The target was barstar (barnase inhibitor) from Catenulispora.

Target sequence: MTALAHVLGETGPGVHIWNSDRSAAEIRAEAAEIGWRCVVVDCSRVHDKPQFLEECERSYRFPAYFGHNWDALADCLADLQWLPPPTPGSGGGILTVVEDSNTFAFADLDAYSIALEVWEEAAEAWRRIGVPFTVLLRPGE

Starting nanobody, numbered sequentially along its chain: QLQLVESGGGLVQAGGSMRLSCAASRNFDSAYVGWHRQAPGKQRELVAKIYNGELIYADSVKGRFTISRDNTKNTVYLQMNSLKVEDTAVYYCAALLYSNGRAYWGQGTQVTVSS

Backbone model:
Amino acid sequence: MTALAHVLGETGPGVHIWNSDRSAAEIRAEAAEIGWRCVVVDCSRVHDKPQFLEECERSYRFPAYFGHNWDALADCLADLQWLPPPTPGSGGGILTVVEDSNTFAFADLDAYSIALEVWEEAAEAWRRIGVPFTVLLRPGE
Amino acid sequence: QLQLVESGGGLVQAGGSMRLSCAASRNFDSAYVGWHRQAPGKQRELVAKIYNGELIYADSVKGRFTISRDNTKNTVYLQMNSLKVEDTAVYYCAALLYSNGRAYWGQGTQVTVSS
Repeated sequence: MTALAHVLGETGPGVHIWNSDRSAAEIRAEAAEIGWRCVVVDCSRVHDKPQFLEECERSYRFPAYFGHNWDALADCLADLQWLPPPTPGSGGGILTVVEDSNTFAFADLDAYSIALEVWEEAAEAWRRIGVPFTVLLRPGE
Repeated sequence: QLQLVESGGGLVQAGGSMRLSCAASRNFDSAYVGWHRQAPGKQRELVAKIYNGELIYADSVKGRFTISRDNTKNTVYLQMNSLKVEDTAVYYCAALLYSNGRAYWGQGTQVTVSS
């Protein structure tokens, strides 16, 4: 019901929880309509750091030089030049939707904690150049 | 902000017992509460957790350690029996909140088991 633009305006940049009935496909379509890049990170089969990094590589389309470590993740998340904006002339941000985040958190709380810190660091890097970077966690069950 | 404070650590002889407490600064609805530990030179590892009333233990502590929670006191406990030298570590309390999806960690309390 609530428009994605309103949700993003209320939450602001950074990492936030969002329980919504919308599918990832619906959210991706809404993001495109408001000029935001949208990435869906599916944690339903993520149980540790290597699996998380592999999922991020796939979801964000990281280049072949991705080093599969936390520093490499931070560097790539602060770059994202390979992800085209959805529409020309839009001033939108970057949205990550994390599906089944509790699967990852329950399996490896340490890696999950670091992943959230890396996402917050990315949001700060983008903020410095005026681009909203928002991560919406969908816990699942 | 939720704050978690561990207490009850210290020095104990092998075969002994010790009870750790983790006091939370406020009420919270958690997806998970638990104890983790980090021995010198090793990665932090799960010791015990409570998830939806289910108690889950690392294999190395099954039958020796018991996790419990008193929601009226916002406190999580770890009863450690038959302690071994390899249980020596800094013990951390952790919680994963439903409300914001974030993990909160205490400062840790040192447990040293001497032979």

All structures and binding effects described here were computed, not measured.

## Design 1: Arg102Ser

Arg102Ser in the nanobody's CDR3 was predicted to leave binding about unchanged. Arginine had formed a salt bridge with target Glu120 and a hydrogen bond to the backbone of target Val15, whereas serine made no persistent contact. These polar interactions apparently added little net benefit, perhaps because water competes for the same groups. The starting sequence remained the running best.

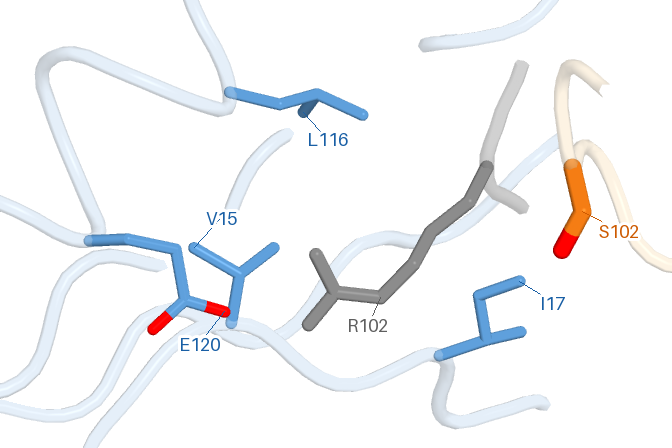
Arg102Ser, with the old side chain in gray, the new one in orange, and target Val15, Ile17, Leu116 and Glu120 in blue. These views use one predicted model apiece and draw its polar contacts as dashes; the text follows the consensus of the predictions, so the two can differ.

## Design 2: Ala31Asn

Ala31Asn in CDR1 gave a much better predicted binder and became the running best. Alanine had rested against target Phe106, while the larger, polar asparagine had no stable target contact in this model. The contacts therefore did not explain the gain.

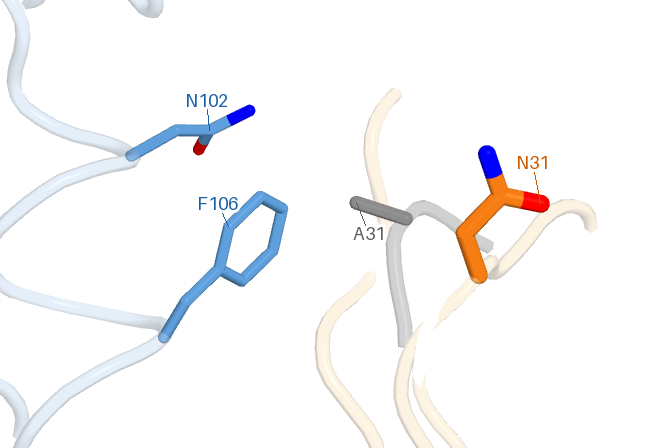
Ala31Asn with target Asn102 and Phe106.

## Design 3: Ala103Leu

Ala103Leu in CDR3 was predicted to weaken binding and was not kept. Alanine had contacted target Leu109; leucine also reached target Tyr112 and Ser113, and binder His36 gained contact with Leu109. However, binder Leu96 lost its packing against target Ala105 and Leu109, and binder Gly101 lost its backbone hydrogen bond to Tyr112. The added bulk probably displaced the neighboring part of the loop.

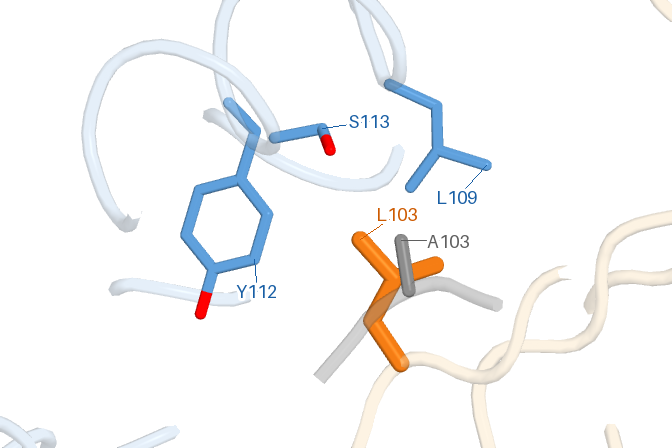
Ala103Leu with target Leu109, Tyr112 and Ser113.

## Design 4: Tyr98Ser

The CDR3 substitution Tyr98Ser was predicted to stabilize the complex and joined Ala31Asn in the running best. Tyrosine had only grazed target Ile17 and Asn102, and serine retained just the marginal contact with Ile17. No new interaction accounted for the improvement, although a small polar residue may have suited a position where the ring found little to pack against.

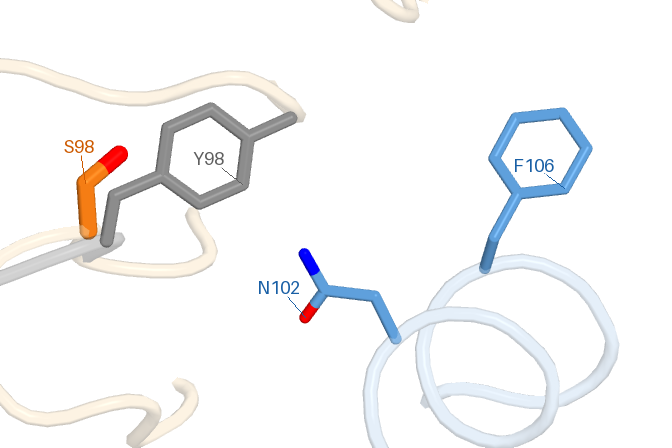
Tyr98Ser with target Asn102 and Phe106.

## Design 5: Tyr32Val

Tyr32Val in CDR1 produced a much poorer predicted binder and was discarded. Tyrosine had lain against both Phe106 and Leu109 of the target, but valine reached only Phe106. A hydrogen bond between binder His36 and target Asp110 also disappeared. The short, branched side chain seemed unable to cover this hydrophobic patch as the ring had.

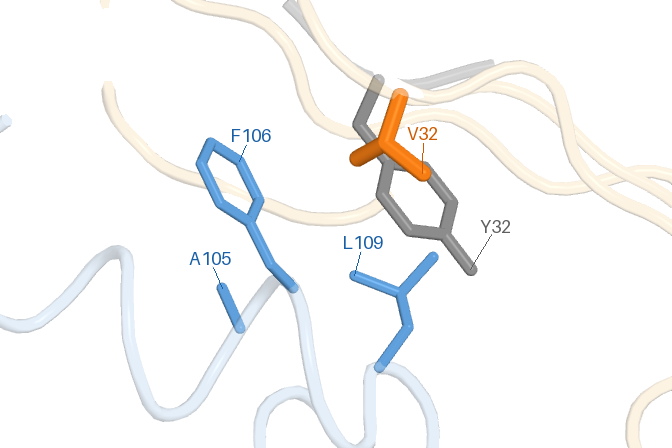
Tyr32Val with target Ala105, Phe106 and Leu109.

## Design 6: Gly101Glu

Gly101Glu in CDR3 was predicted to destabilize the complex severely, so glycine stayed. The backbone hydrogen bond to target Tyr112 persisted, and glutamate added contacts with target Ile17 and Pro139. Placing a charge against these nonpolar residues may have been costly, and the loop may also have relied on backbone angles that glycine adopts most easily.

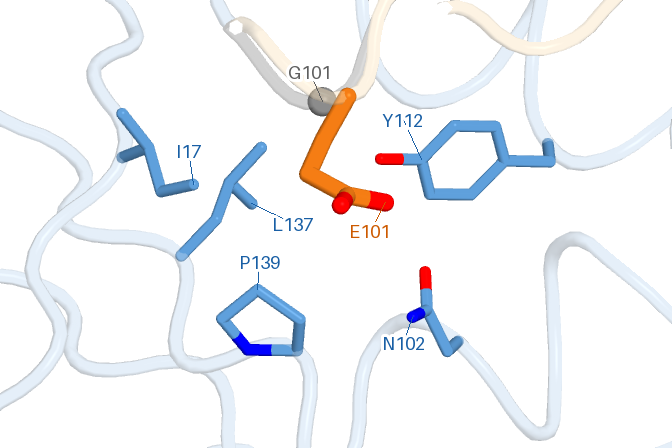
Gly101Glu with target Ile17, Tyr112, Leu137 and Pro139.

## Design 7: Tyr51Val

In CDR2, Tyr51Val was predicted to strengthen binding and was carried into the running best. Both side chains packed against target Phe106, so the gain involved no new partner. An aliphatic group may simply have fitted beside the phenyl ring more comfortably than the larger tyrosine.

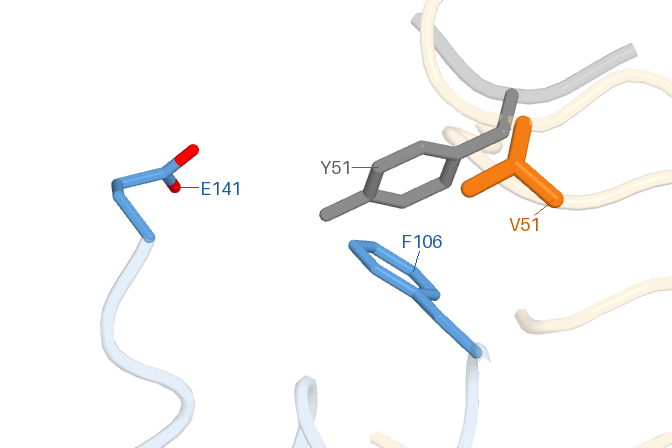
Tyr51Val with target Phe106 and Glu141.

## Design 8: Asn100Ile

The design carrying Asn100Ile in CDR3 was a poorer predicted binder and was set aside. Asparagine had brushed target Ile17 and Leu137, whereas isoleucine brushed only Ile17, and binder Leu96 lost contact with target Tyr112. The extra hydrophobic surface thus gained no firm packing, and branching near the backbone may have disturbed the loop.

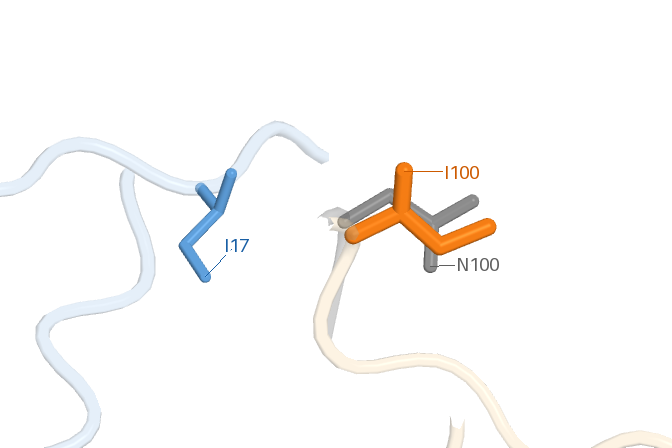
Asn100Ile with target Ile17.

## Design 9: Asn31Ser

Asn31Ser in CDR1 yielded a comparable predicted binder, and asparagine was retained. In the running best, Asn31 by now lay against target Phe106, and serine did the same. Taken with the earlier gain over alanine, this suggested a preference for a small polar side chain rather than for the amide specifically.

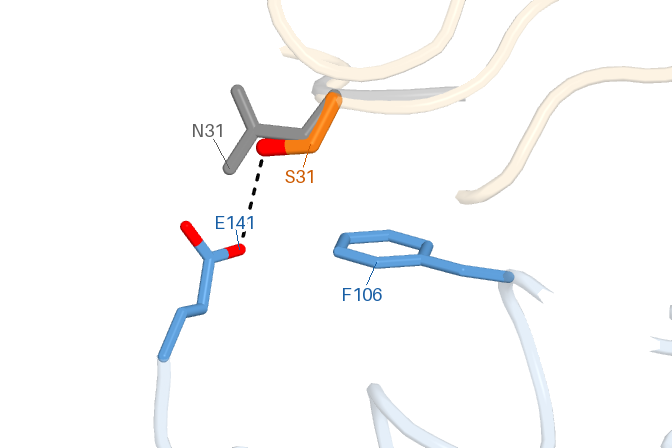
Asn31Ser with target Phe106 and Glu141.

## Design 10: Ala103Arg

Ala103Arg in CDR3 was predicted to weaken binding greatly and was rejected. Alanine had sat against target Leu109, but the arginine variant could not be placed reliably on the target, leaving its contacts unknown. As with leucine at this position, lack of room was a plausible cause, possibly compounded by a charge beside a nonpolar surface.

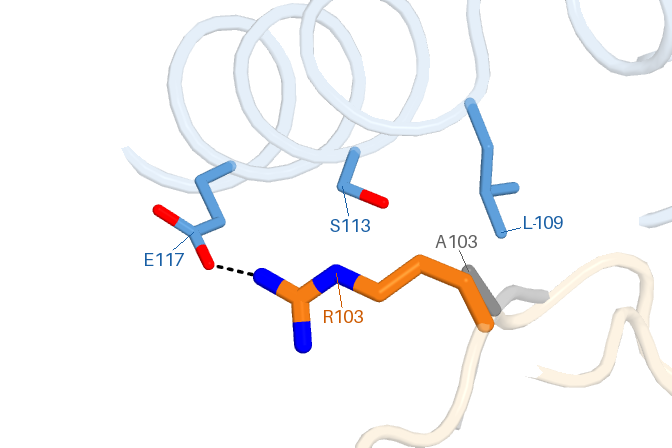
Ala103Arg with target Leu109, Ser113 and Glu117.

## Design 11: Gly101Ile

Gly101Ile in CDR3 was predicted to destabilize the complex and was not adopted. Isoleucine preserved the backbone hydrogen bond to target Tyr112 and added packing against target Val15, His16, Ile17 and Leu137, while binder Lys49 gained a hydrogen bond to the backbone of target Ala107. In exchange, binder Leu96 lost contact with target Ala105, Leu109 and Tyr112. Since both charged and hydrophobic replacements fared worse, glycine's small size or backbone freedom probably mattered.

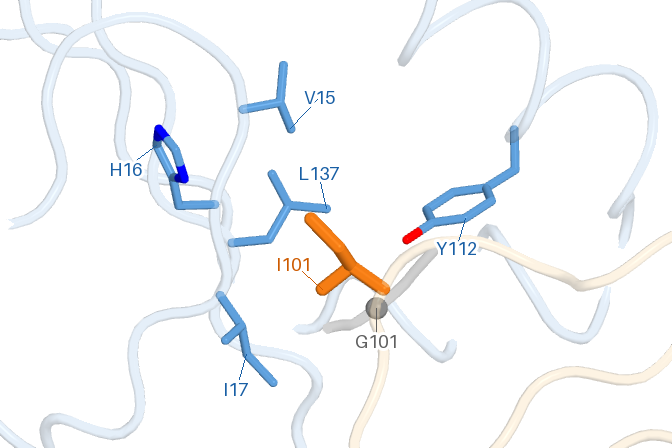
Gly101Ile with target Val15, His16, Ile17, Tyr112 and Leu137.

## Design 12: Val51Leu

Predicted binding was essentially unaltered by Val51Leu in CDR2, and valine remained in the running best. Leucine maintained the contact with target Phe106, although binder Leu96 no longer packed against target Tyr112. Either aliphatic side chain appeared adequate here.

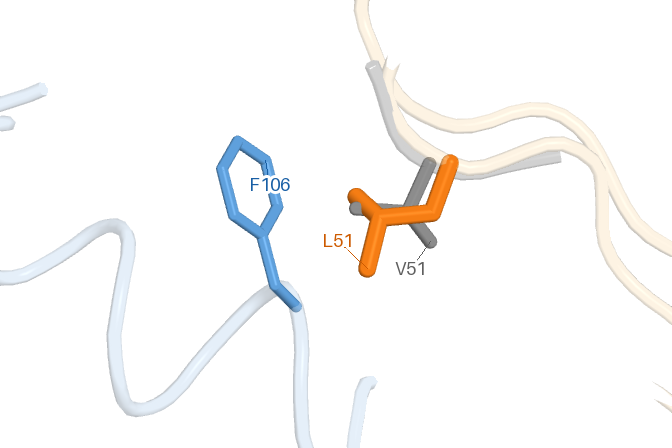
Val51Leu with target Phe106.

## Design 13: Tyr32Asn

Tyr32Asn in CDR1 made a poorer predicted binder, so tyrosine was kept. Asparagine still contacted target Phe106 and added a hydrogen bond to the backbone of target Ala105, but did not reach Leu109. Target Asp110 also lost its hydrogen bond with binder His36 and its packing with binder Arg44. Both replacements of Tyr32 had thus cost contacts at Leu109 and Asp110, suggesting that the ring helped seat the nanobody on this helical surface.

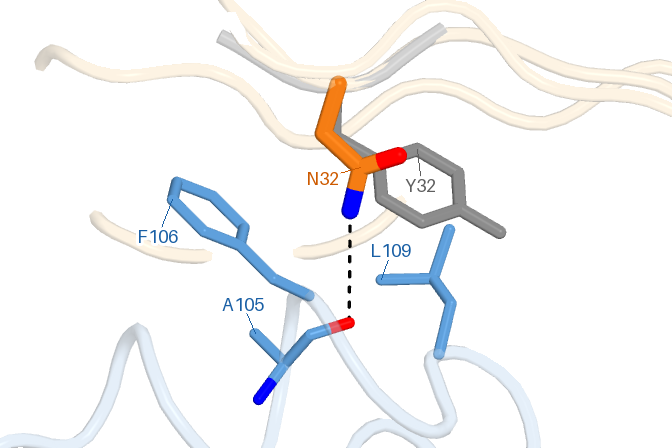
Tyr32Asn with target Ala105, Phe106 and Leu109.

## Design 14: Arg102Tyr

Arg102Tyr in CDR3 had no clear effect on the predicted stability of the complex, and arginine stayed. Tyrosine gave up the bond to the backbone of target Val15, replaced the salt bridge to target Glu120 with a hydrogen bond, and leaned on target Leu116. Because serine had also been tolerated without lasting contacts, this side chain probably contributed little.

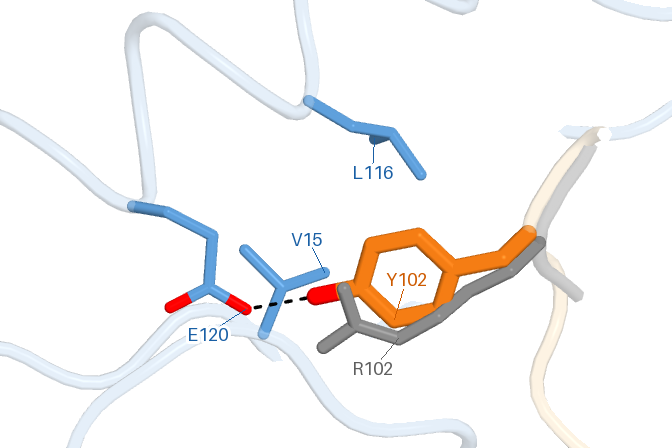
Arg102Tyr with target Val15, Leu116 and Glu120.

## Design 15: Asn52Ile

Asn52Ile in CDR2 was predicted neither to strengthen nor to weaken binding appreciably, and was not carried forward. Isoleucine packed against target Phe106, which asparagine had only skimmed. The contacts did not reveal why this closer fit brought no benefit.

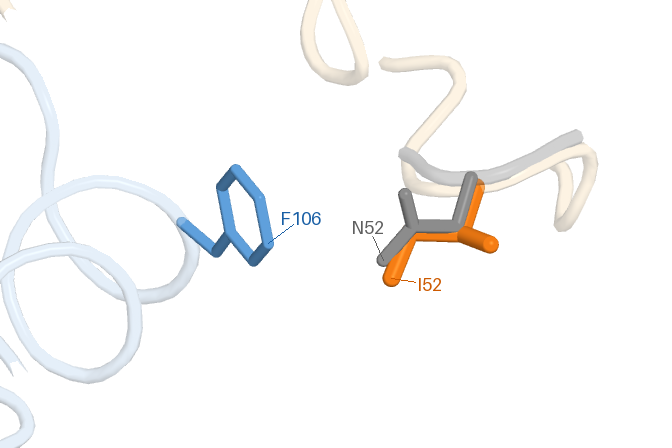
Asn52Ile with target Phe106.

## Overall best design and target preferences

The best design combined Ala31Asn + Tyr51Val + Tyr98Ser and was a much better predicted binder than the starting nanobody, with a confidently modelled interface.

Final sequence: QLQLVESGGGLVQAGGSMRLSCAASRNFDSNYVGWHRQAPGKQRELVAKIVNGELIYADSVKGRFTISRDNTKNTVYLQMNSLKVEDTAVYYCAALLSSNGRAYWGQGTQVTVSS

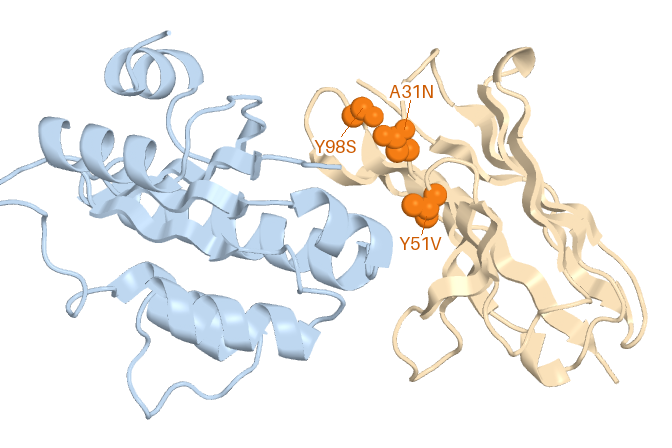
The final complex, with the target in pale blue, the binder in pale orange and the side chains that differ from the start as orange spheres.

The predictions favored close packing around the target's helical residues Phe106, Leu109 and Tyr112. On the binder, this meant an aromatic Tyr32, a small Ala103, and Gly101, whose backbone bonded to Tyr112. Binder Leu96 and Trp105 supplied further hydrophobic packing, His36 and Arg44 made polar contacts with target Asp110, and Lys49 bonded to the backbone of target Phe106, although none of these binder residues was itself varied.

Elsewhere on the binder, the predictions favored small polar residues at positions 31 and 98 and valine or leucine at 51, while positions 52 and 102 tolerated the substitutions tried. They disfavored shortening Tyr32, enlarging Gly101 or Ala103, especially with a charged side chain, and placing isoleucine at 100. Preserving the fit of CDR3 against the target appeared to matter more than adding contacts.